The starting design, an 87-residue minibinder, lay with three helices against its target, a reactive intermediate/imine deaminase from Gammaproteobacteria. Its pose and all the binding outcomes below were computed, and none was measured.

Target sequence: MLASFYVNAVQSSEQKVLPVNLGSYTEGEVSFLNTQQGDMTLPFSEGVKVGGTVYLSGQIGFNPETKTLVKGGIVAEAQSTLLGIKGSLGRMGYEMKDVVKCTVMLTDIEDFSAFNQVYKQHFSSPYPARSTMAVKGLALGASIEIECIAAK

Starting design: VDDEDEIEELAQEVLSLLKNGELEKYLMDKGMSKEAAEAFVQLIRLYKDDEEDLTILIKTIRSLMENGGGGSFNSDDEDEEARARRR

Modelled complex:
């Protein structure tokens, strides 16, 4: 049973390809997936794959370069979140068309219409199942968090 | 057909403005708030190398410019969508 993935590339120049230790673990039909550097220190997996189904952790509008939330309000945050989900799925071998369910958490229900306009840019018929709700607050003061499940 | 050409033309303009450091001002001149313009500059820079991602962002920017530069969306839209989803 493999507890982690290890990538090591030797370059002849000063540029090194650092090992990408994804920290993924597989036991039977279950894989606990972490596809980005530093994810091993968090108390949750980026996603968990069970057979052909992957369950992603909820994501917020995080800028991976600055390690902070994207500013600019609900439209920018929703775009960053959905593009981040697409990136995670792609690294796990899935596409947005494989998404079957999303749960959307807003800190202000008045953001629903603005969020929905962004959402429609990322999905097309047949749409995933969806629940959308307002919550009191989200990590790091985010305006939106989205959790998706993909299957194929 | 003409819509796809319009999106491609806007994408080329946006990428040129990004390279020249003028994209934020351009978006603000088209009505975006400063915070929204800054956010979309960062999103374009992060995702421009994937054509599908860039297309999504360009369509969003166009929609925001048509709706007054990132202002609030119509609440009637929200009510209609909520009714369509009620079980």
């Amino acid at each position: 049973m493999l507890a982690s993935f290890y990538v090591n590339a030797v370059q002849s120049s000063e540029q090194k390809v650092l090992p990408v230790n994804l920290g993924s673990y597989t036991e039977g039909e279950v894989s606990f997936l972490n596809t980005q550097q530093g994810d091993m220190t968090l108390p949750f997996s980026e996603g968990v794959k069970v057979g052909g189904t992957v369950y992603l952790s909820g994501q917020i509008g995080f800028n991976p370069e600055t390690k902070t939330l994207v500013k600019g309000g609900i439209v920018a945050e929703a775009q960053s979140t959905l593009l981040g989900i697409k990136g995670s799925l792609g690294r796990m071998g899935y596409e947005m068309k494989d998404v079957v369910k999303c749960t959307v958490m807003l800190t202000d229900i008045e953001d629903f219409s603005a969020f929905n306009q962004v959402y429609k840019q990322h999905f097309s018929s047949p749409y995933p199942a969806r629940s959308t709700m307002a919550v009191k607050g989200l990590a790091l003061g985010a305006s939106i968090e989205i959790e998706c499940i993909a299957a194929k | 057909v003409d819509d796809e050409d319009e999106i491609e033309e806007l994408a080329q303009e946006v990428l040129s403005l990004l390279k020249n450091g003028e994209l934020e001002k351009y978006l603000m001149d088209k009505g975006m708030s400063k915070e929204a313009a800054e956010a979309f500059v960062q999103l374009i820079r992060l995702y421009k190398d994937d054509e599908e991602d860039l297309t999504i962002l360009i369509k969003t920017i166009r929609s925001l410019m048509e709706n007054g530069g990132g202002g609030s969306f119509n609440s009637d839209d929200e009510d209609e969508e909520a009714r369509a989803r009620r079980r």

Binder helices 3 and 4 covered the target helix bearing Val75, Ala76, Gln79 and Leu83, with salt bridges to the target's Glu65 and Lys86. Helix 5 reached target Phe112 through Gln117. Each design was built from and compared with the best so far, called the reference. Edited residues always belong to the binder, and their contact partners to the target.

Design 1 changed glutamate 35 to alanine, arginine 45 to lysine and glutamate 78 to glutamine. Glu35 had grazed Lys71 and Gly72, Arg45 had paired with Glu65, and Glu78 had packed on Phe112. Predicted binding was reduced. Lys45 formed no salt bridge and Gln78 only brushed Phe112, and either loss may have contributed.

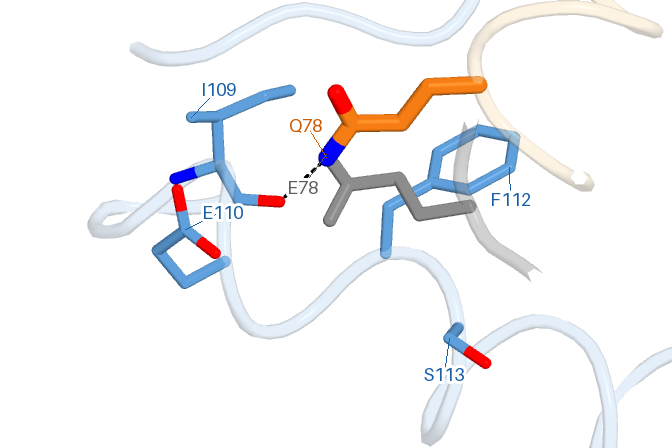
Glutamate 78 to glutamine near target Glu110 and Phe112, with the old side chain gray, the new one orange and target residues blue. These views use one predicted model apiece and draw its polar contacts as dashes; a bond that most other predictions lack is treated as absent in the text.

Design 2 changed alanine 36 to leucine, leucine 46 to arginine and aspartate 77 to valine. The old residues had, respectively, skimmed Gly72, rested on Glu65 and hydrogen-bonded to Gln117. Predicted binding improved, and all three edits entered the reference. In a shifted pose, Leu36 covered Val75 and Ala76, while Arg46 lay against Pro64. The added nonpolar packing plausibly outweighed the hydrogen bond that Val77 could not make.

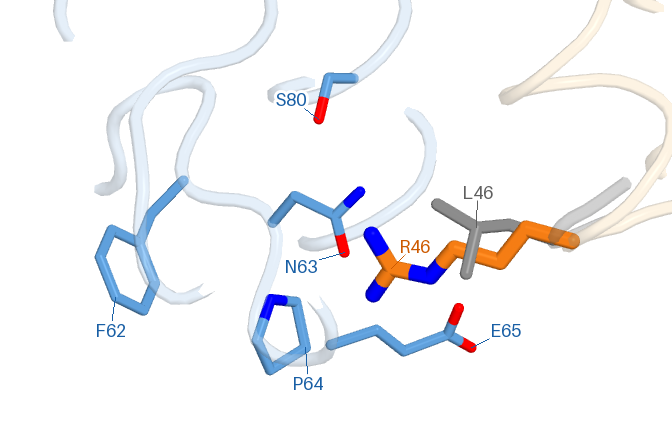
Leucine 46 to arginine beside target Pro64 and Glu65.

Design 3 changed aspartate 50 to methionine, asparagine 67 to arginine and glutamate 80 to lysine. Asp50 and Glu80 had formed salt bridges with Lys86 and Lys120, while Asn67 had grazed Gln117. Predicted binding was sharply reduced, and no reliable pose emerged. Removing acidic partners from the target's lysines while adding positive charge was a likely cause.

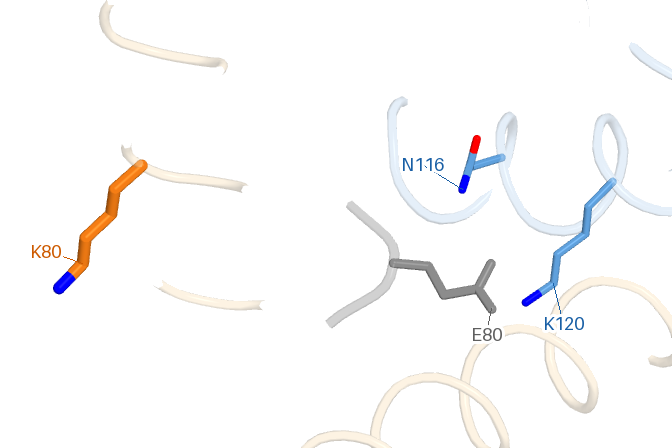
Glutamate 80 to lysine, overlaid on the reference pose, near target Asn116 and Lys120.

Design 4 changed glutamate 35 to lysine, isoleucine 44 to valine and arginine 46 to glutamine. Of these, only Arg46 had made firm contact, with Pro64. The edits reduced predicted binding. The shorter Gln46 merely brushed Asn63 and Glu65, a loss that packing gained elsewhere apparently did not offset.

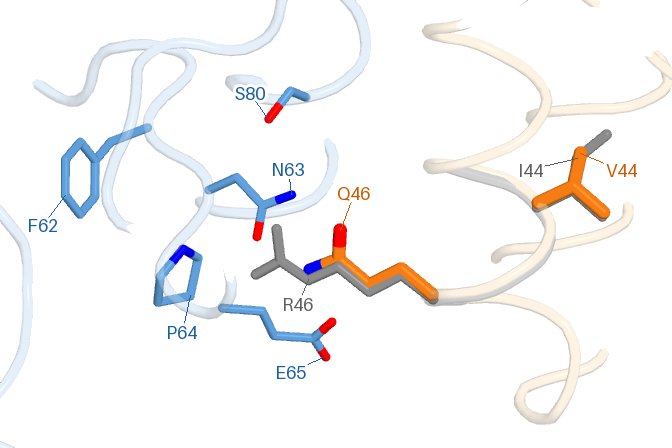
Arginine 46 to glutamine and isoleucine 44 to valine, with target Asn63, Pro64 and Glu65.

Design 5 changed alanine 39 to lysine, leucine 57 to histidine and threonine 60 to alanine. Ala39 had sat near Lys71 and Ala76, Leu57 had packed on Leu83, and Thr60 had hydrogen-bonded to Gln79. A large reduction in predicted binding followed, with no dependable pose. Polar side chains probably suited these nonpolar surroundings poorly, and alanine lacked threonine's hydroxyl.

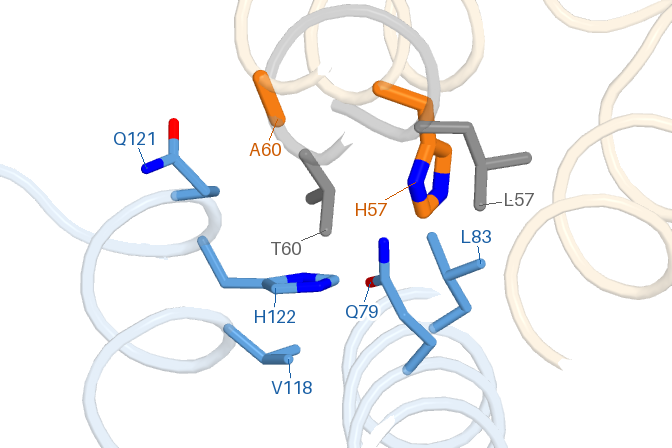
Threonine 60 to alanine and leucine 57 to histidine, overlaid on the reference pose, near target Gln79 and Leu83.

Design 6 changed arginine 46 to methionine, serine 63 to valine and asparagine 67 to methionine. Arg46 had lain on Pro64, and the other two had lightly touched Gln117. Predicted binding was reduced. Met46 still packed on Pro64 and added Glu65, so the contacts offered no clear explanation.

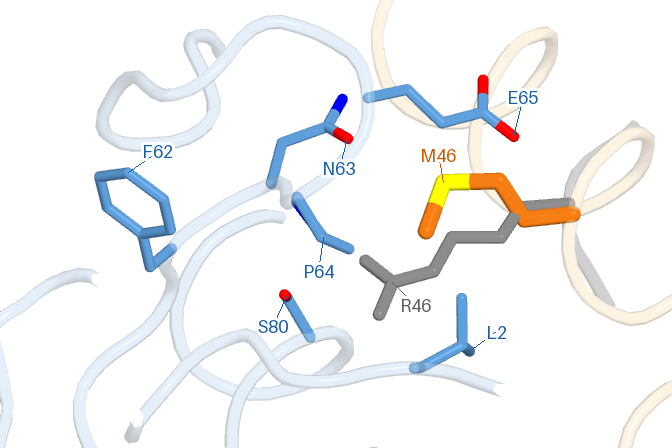
Arginine 46 to methionine beside target Pro64 and Glu65.

Design 7 changed leucine 43 to aspartate, isoleucine 56 to methionine and lysine 59 to arginine. Leu43 had contacted Ser80, Ile56 had packed against Lys86, Gln121 and His122, and Lys59 had grazed Gln121. Predicted binding was greatly reduced. The binder moved, bringing Asp43 to the Val75 backbone and Met56 to Val70 and Lys71. The cost of burying a charge at position 43 may have displaced it.

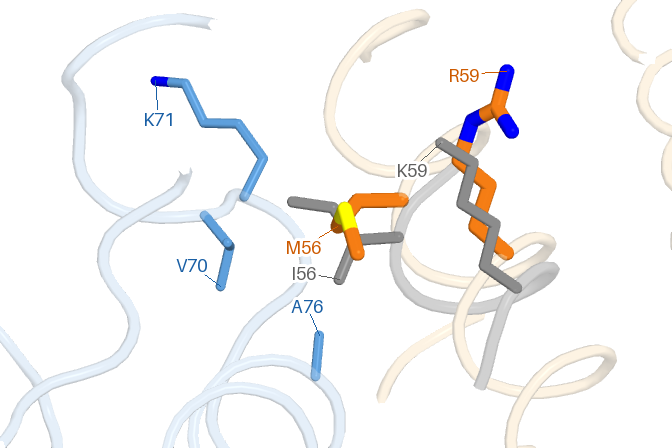
Isoleucine 56 to methionine and lysine 59 to arginine, with the old binder laid onto the new pose, near target Val70 and Lys71.

Design 8 changed arginine 46 to lysine, serine 63 to aspartate and glutamate 81 to aspartate. These positions had met Pro64, the fringe of Gln117 and Gln121, and Phe112, respectively. The result was reduced predicted binding. Asp63 and Asp81 gained hydrogen bonds to Gln121 and Asn116, but packing on Pro64 and Phe112 faded. Positive charge alone seemed insufficient at position 46.

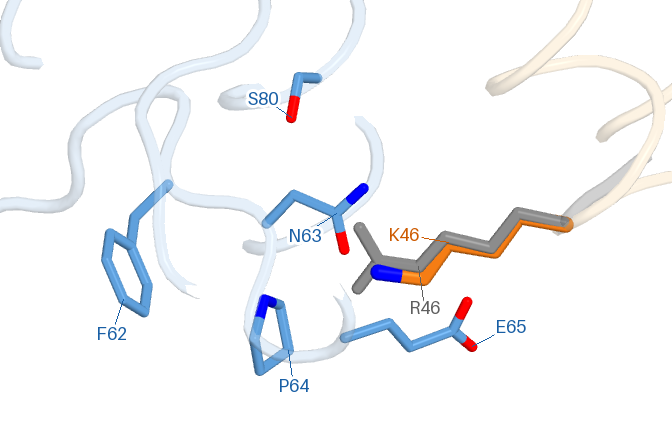
Arginine 46 to lysine beside target Asn63 and Pro64.

Design 9 changed glutamate 35 to tyrosine, tyrosine 47 to proline and leucine 57 to phenylalanine. Glu35 had been peripheral, whereas Tyr47 and Leu57 had both packed on Leu83. Predicted binding was severely reduced, leaving the pose undetermined. Proline may have distorted helix 3, and Phe57 may have crowded Leu83.

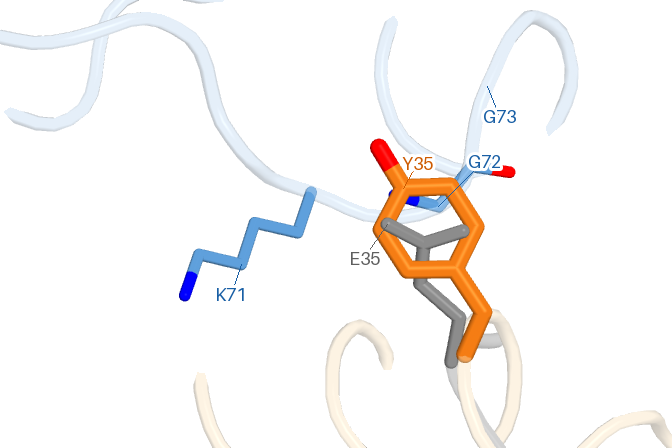
Glutamate 35 to tyrosine near target Lys71 and Gly72.

Design 10 changed leucine 43 to phenylalanine, isoleucine 56 to alanine and leucine 57 to isoleucine. Leu43 had touched Ser80, Ile56 had met Lys86, Gln121 and His122, and Leu57 had rested on Leu83. Predicted binding improved greatly, making this the new reference. Phe43 spread across Ala76, Gln79, Ser80 and Leu83, Ala56 retained His122, and Ile57 retained Leu83. The broad ring probably covered the target helix better, perhaps helped by the smaller Ala56, although no edit was tested alone.

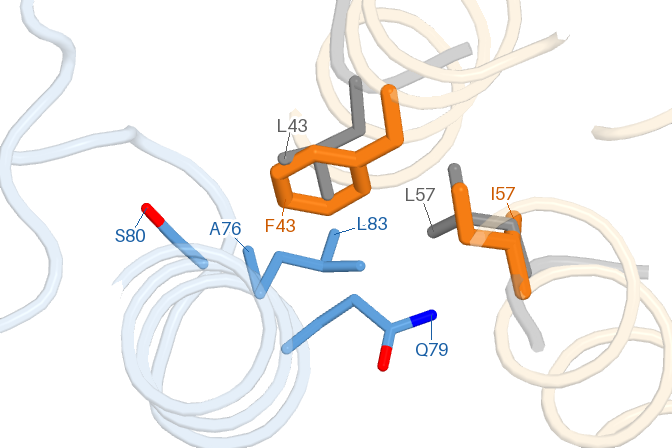
Leucine 43 to phenylalanine and leucine 57 to isoleucine against target Ala76, Gln79, Ser80 and Leu83.

Design 11 changed valine 1 to glutamine, glutamate 35 to lysine and serine 63 to valine. In the new reference, Val1 was off the interface, Glu35 packed on Lys71, and Ser63 hydrogen-bonded to Gln117. Predicted binding was essentially unchanged, so the reference stood. Val63 kept only packing on Gln117, but a shift brought binder Phe73 onto target Ser113, Ala114 and Gln117, possibly compensating.

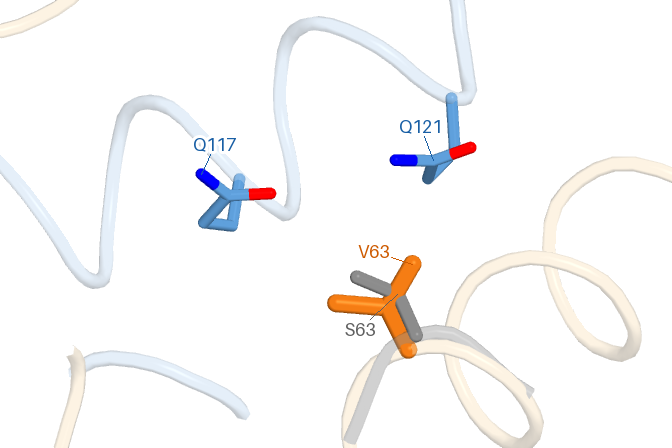
Serine 63 to valine near target Gln117 and Gln121.

Design 12 changed glutamate 35 to isoleucine, alanine 39 to phenylalanine and leucine 64 to methionine. Glu35 had contacted Lys71, Ala39 had skimmed Lys71 and Ala76, and Leu64 had packed on Val75. Predicted binding was strongly reduced. Phe39 reached Val70, Ala76 and Gln79, but the pose shifted, binder Phe43 lost Ala76, and Met64 loosened from Val75. The two rings may have competed for the same surface.

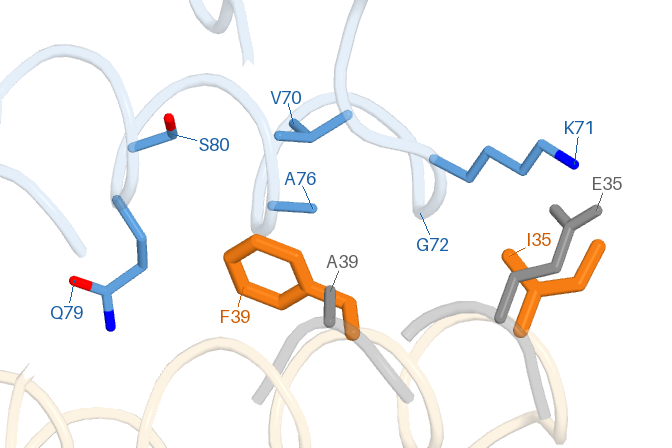
Alanine 39 to phenylalanine and glutamate 35 to isoleucine near target Val70, Lys71, Ala76 and Gln79.

Design 13 changed isoleucine 57 to leucine, serine 63 to valine and glutamate 81 to leucine. Ile57 had packed on Leu83, Ser63 had bonded to Gln117, and Glu81 had lacked a steady partner. These edits reduced predicted binding. The pose moved, Leu57 traded Leu83 for Gln79, and Leu81 met Phe112. Since Val63 had been tolerated in design 11, the other two edits were likelier causes.

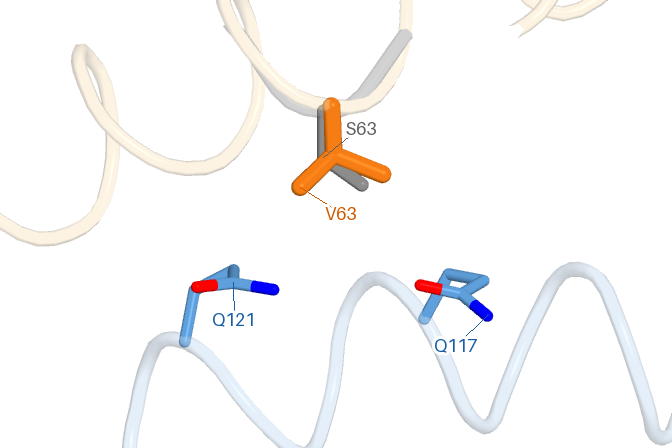
Serine 63 to valine beside target Gln117 and Gln121.

Design 14 changed alanine 39 to methionine, lysine 59 to arginine and leucine 64 to isoleucine. Ala39 had bordered Lys71 and Ala76, while Lys59 and Leu64 had packed on Gln121 and Val75. Predicted binding was reduced. Met39 gained packing on Val70, Lys71 and Ala76, but Ile64 slackened against Val75 and binder Ser63 lost its packing and backbone bond with Gln117. Bulk at position 39 may have driven the accompanying shift.

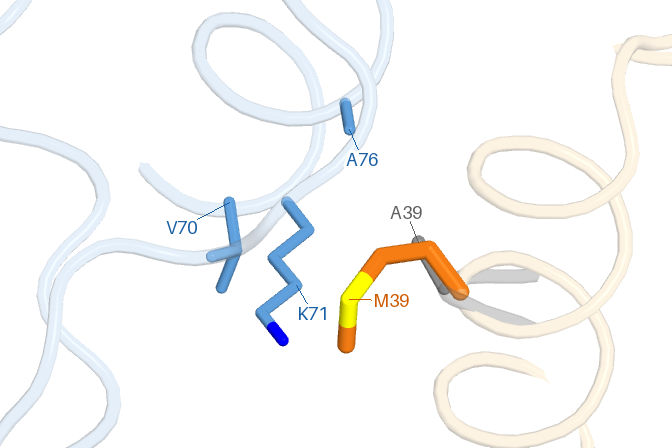
Alanine 39 to methionine near target Val70, Lys71 and Ala76.

Design 15 changed arginine 46 to lysine, tyrosine 47 to leucine and isoleucine 57 to methionine. Arg46 had packed on Pro64 and, in this reference, paired with Glu65, while Tyr47 and Ile57 had covered Leu83. The reduction in predicted binding was large, and no pose could be trusted. Although conservative, the edits together probably disturbed the fit at both sites.

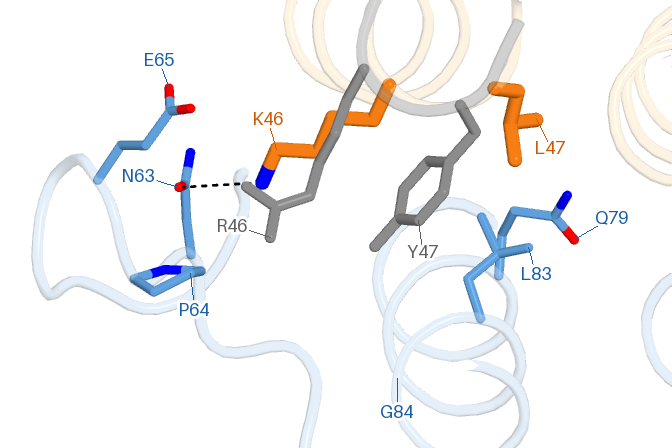
Arginine 46 to lysine and tyrosine 47 to leucine near target Pro64, Glu65 and Leu83.

Design 16 changed glutamate 35 to aspartate, phenylalanine 40 to leucine and aspartate 53 to leucine. Glu35 had touched Lys71, Phe40 had covered Val75 and Gln79, and Asp53 had paired with Lys86. Predicted binding was much reduced. In a shifted pose, Leu40 lost steady contact, Leu53 packed without a salt bridge, and binder Asp50 also lost its bridge to Lys86. Both aromatic reach and charge pairing may have mattered.

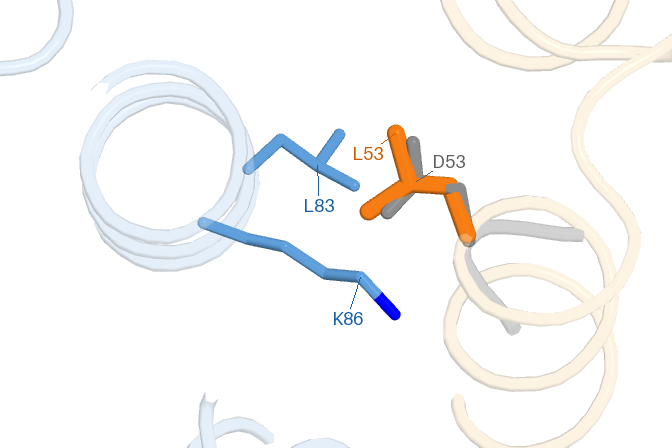
Aspartate 53 to leucine beside target Leu83 and Lys86.

Design 17 changed phenylalanine 43 to tyrosine, glutamate 80 to glycine and arginine 83 to alanine. Phe43 had spanned Ala76 to Leu83, while Glu80 and Arg83 had packed on Phe112 and Ser131. Predicted binding was reduced. Tyr43 kept its packing and hydrogen-bonded to the Ala76 backbone, but Gly80 and Ala83 lost contact. Helix 5 may therefore have been responsible, although the cost of burying a hydroxyl could not be excluded.

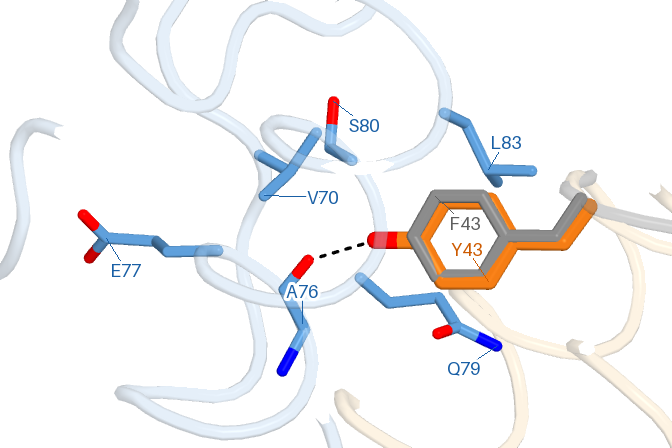
Phenylalanine 43 to tyrosine against target Ala76, Gln79, Ser80 and Leu83.

Design 18 changed glutamate 52 to proline, aspartate 53 to tyrosine and lysine 59 to tyrosine. Both acids had formed salt bridges with Lys86, and Lys59 had rested on Gln121. Predicted binding was sharply reduced. Tyr53 hydrogen-bonded to the Gly87 backbone and Tyr59 kept Gln121, but Lys86 lost its acidic partners, including binder Asp50. The new contacts apparently could not replace that charge pairing.

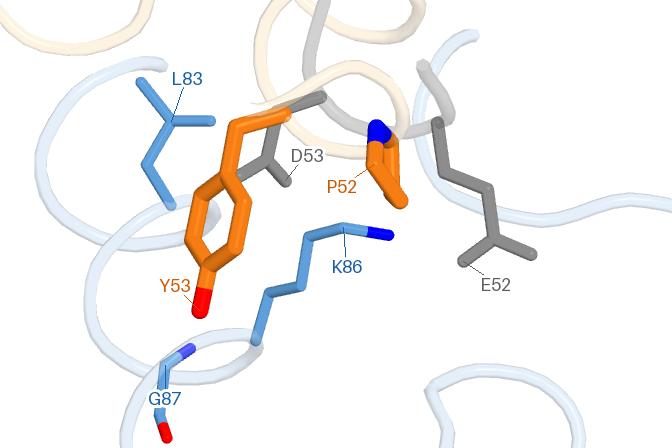
Aspartate 53 to tyrosine and glutamate 52 to proline near target Leu83, Lys86 and Gly87.

Design 19 changed alanine 39 to isoleucine, aspartate 50 to glutamate and glutamate 80 to lysine. Ala39 had grazed Lys71 and Ala76, Asp50 had paired with Lys86, and Glu80 had packed on Phe112. A large reduction in predicted binding resulted. Ile39 packed on Lys71 and Ala76, but neither Glu50 nor Lys80 held a steady contact. The Lys86 pairing may have depended on side-chain length as well as charge.

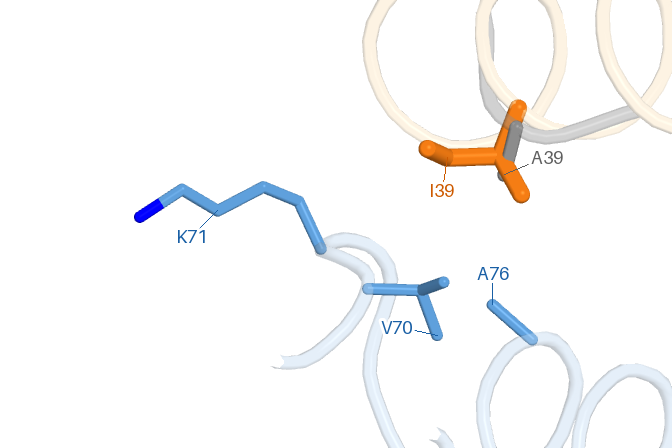
Alanine 39 to isoleucine near target Val70, Lys71 and Ala76.

Design 10 was the best overall, with a confidently modelled interface and greatly improved predicted binding over the start. It carried Leu36, Arg46 and Val77 from design 2, together with Phe43, Ala56 and Ile57.

Final design: VDDEDEIEELAQEVLSLLKNGELEKYLMDKGMSKELAEAFVQFIRRYKDDEEDLTAIIKTIRSLMENGGGGSFNSDVEDEEARARRR

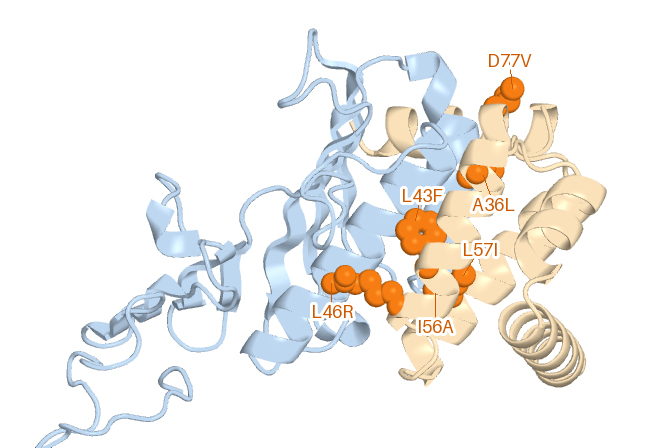
The final complex, with the target pale blue, the binder pale orange and side chains that differ from the start as orange spheres.

The predictions favored nonpolar coverage of the target helix from Val75 to Leu83. On the binder, this meant aromatic rings at positions 40, 43 and 47, leucines at 36 and 64, and isoleucine at 57, with small alanines at 39 and 56. Around that core they favored acidic Asp50, Glu52 and Asp53 facing target Lys86, arginine at 46 for target Pro64 and Glu65, and Glu80 against target Phe112. Binder Ser63 hydrogen-bonded to target Gln117, although valine was tolerated there in one design.

Predicted binding was reduced in every design that enlarged binder position 39, placed a charge at 43, replaced Arg46, Tyr47 or Glu80, or altered the acids around target Lys86. Because edits came in groups, these patterns were inferences about individual positions. Overall, the predictions favored a closely fitted core with its charge pairs intact, and disfavored extra contacts gained at their expense.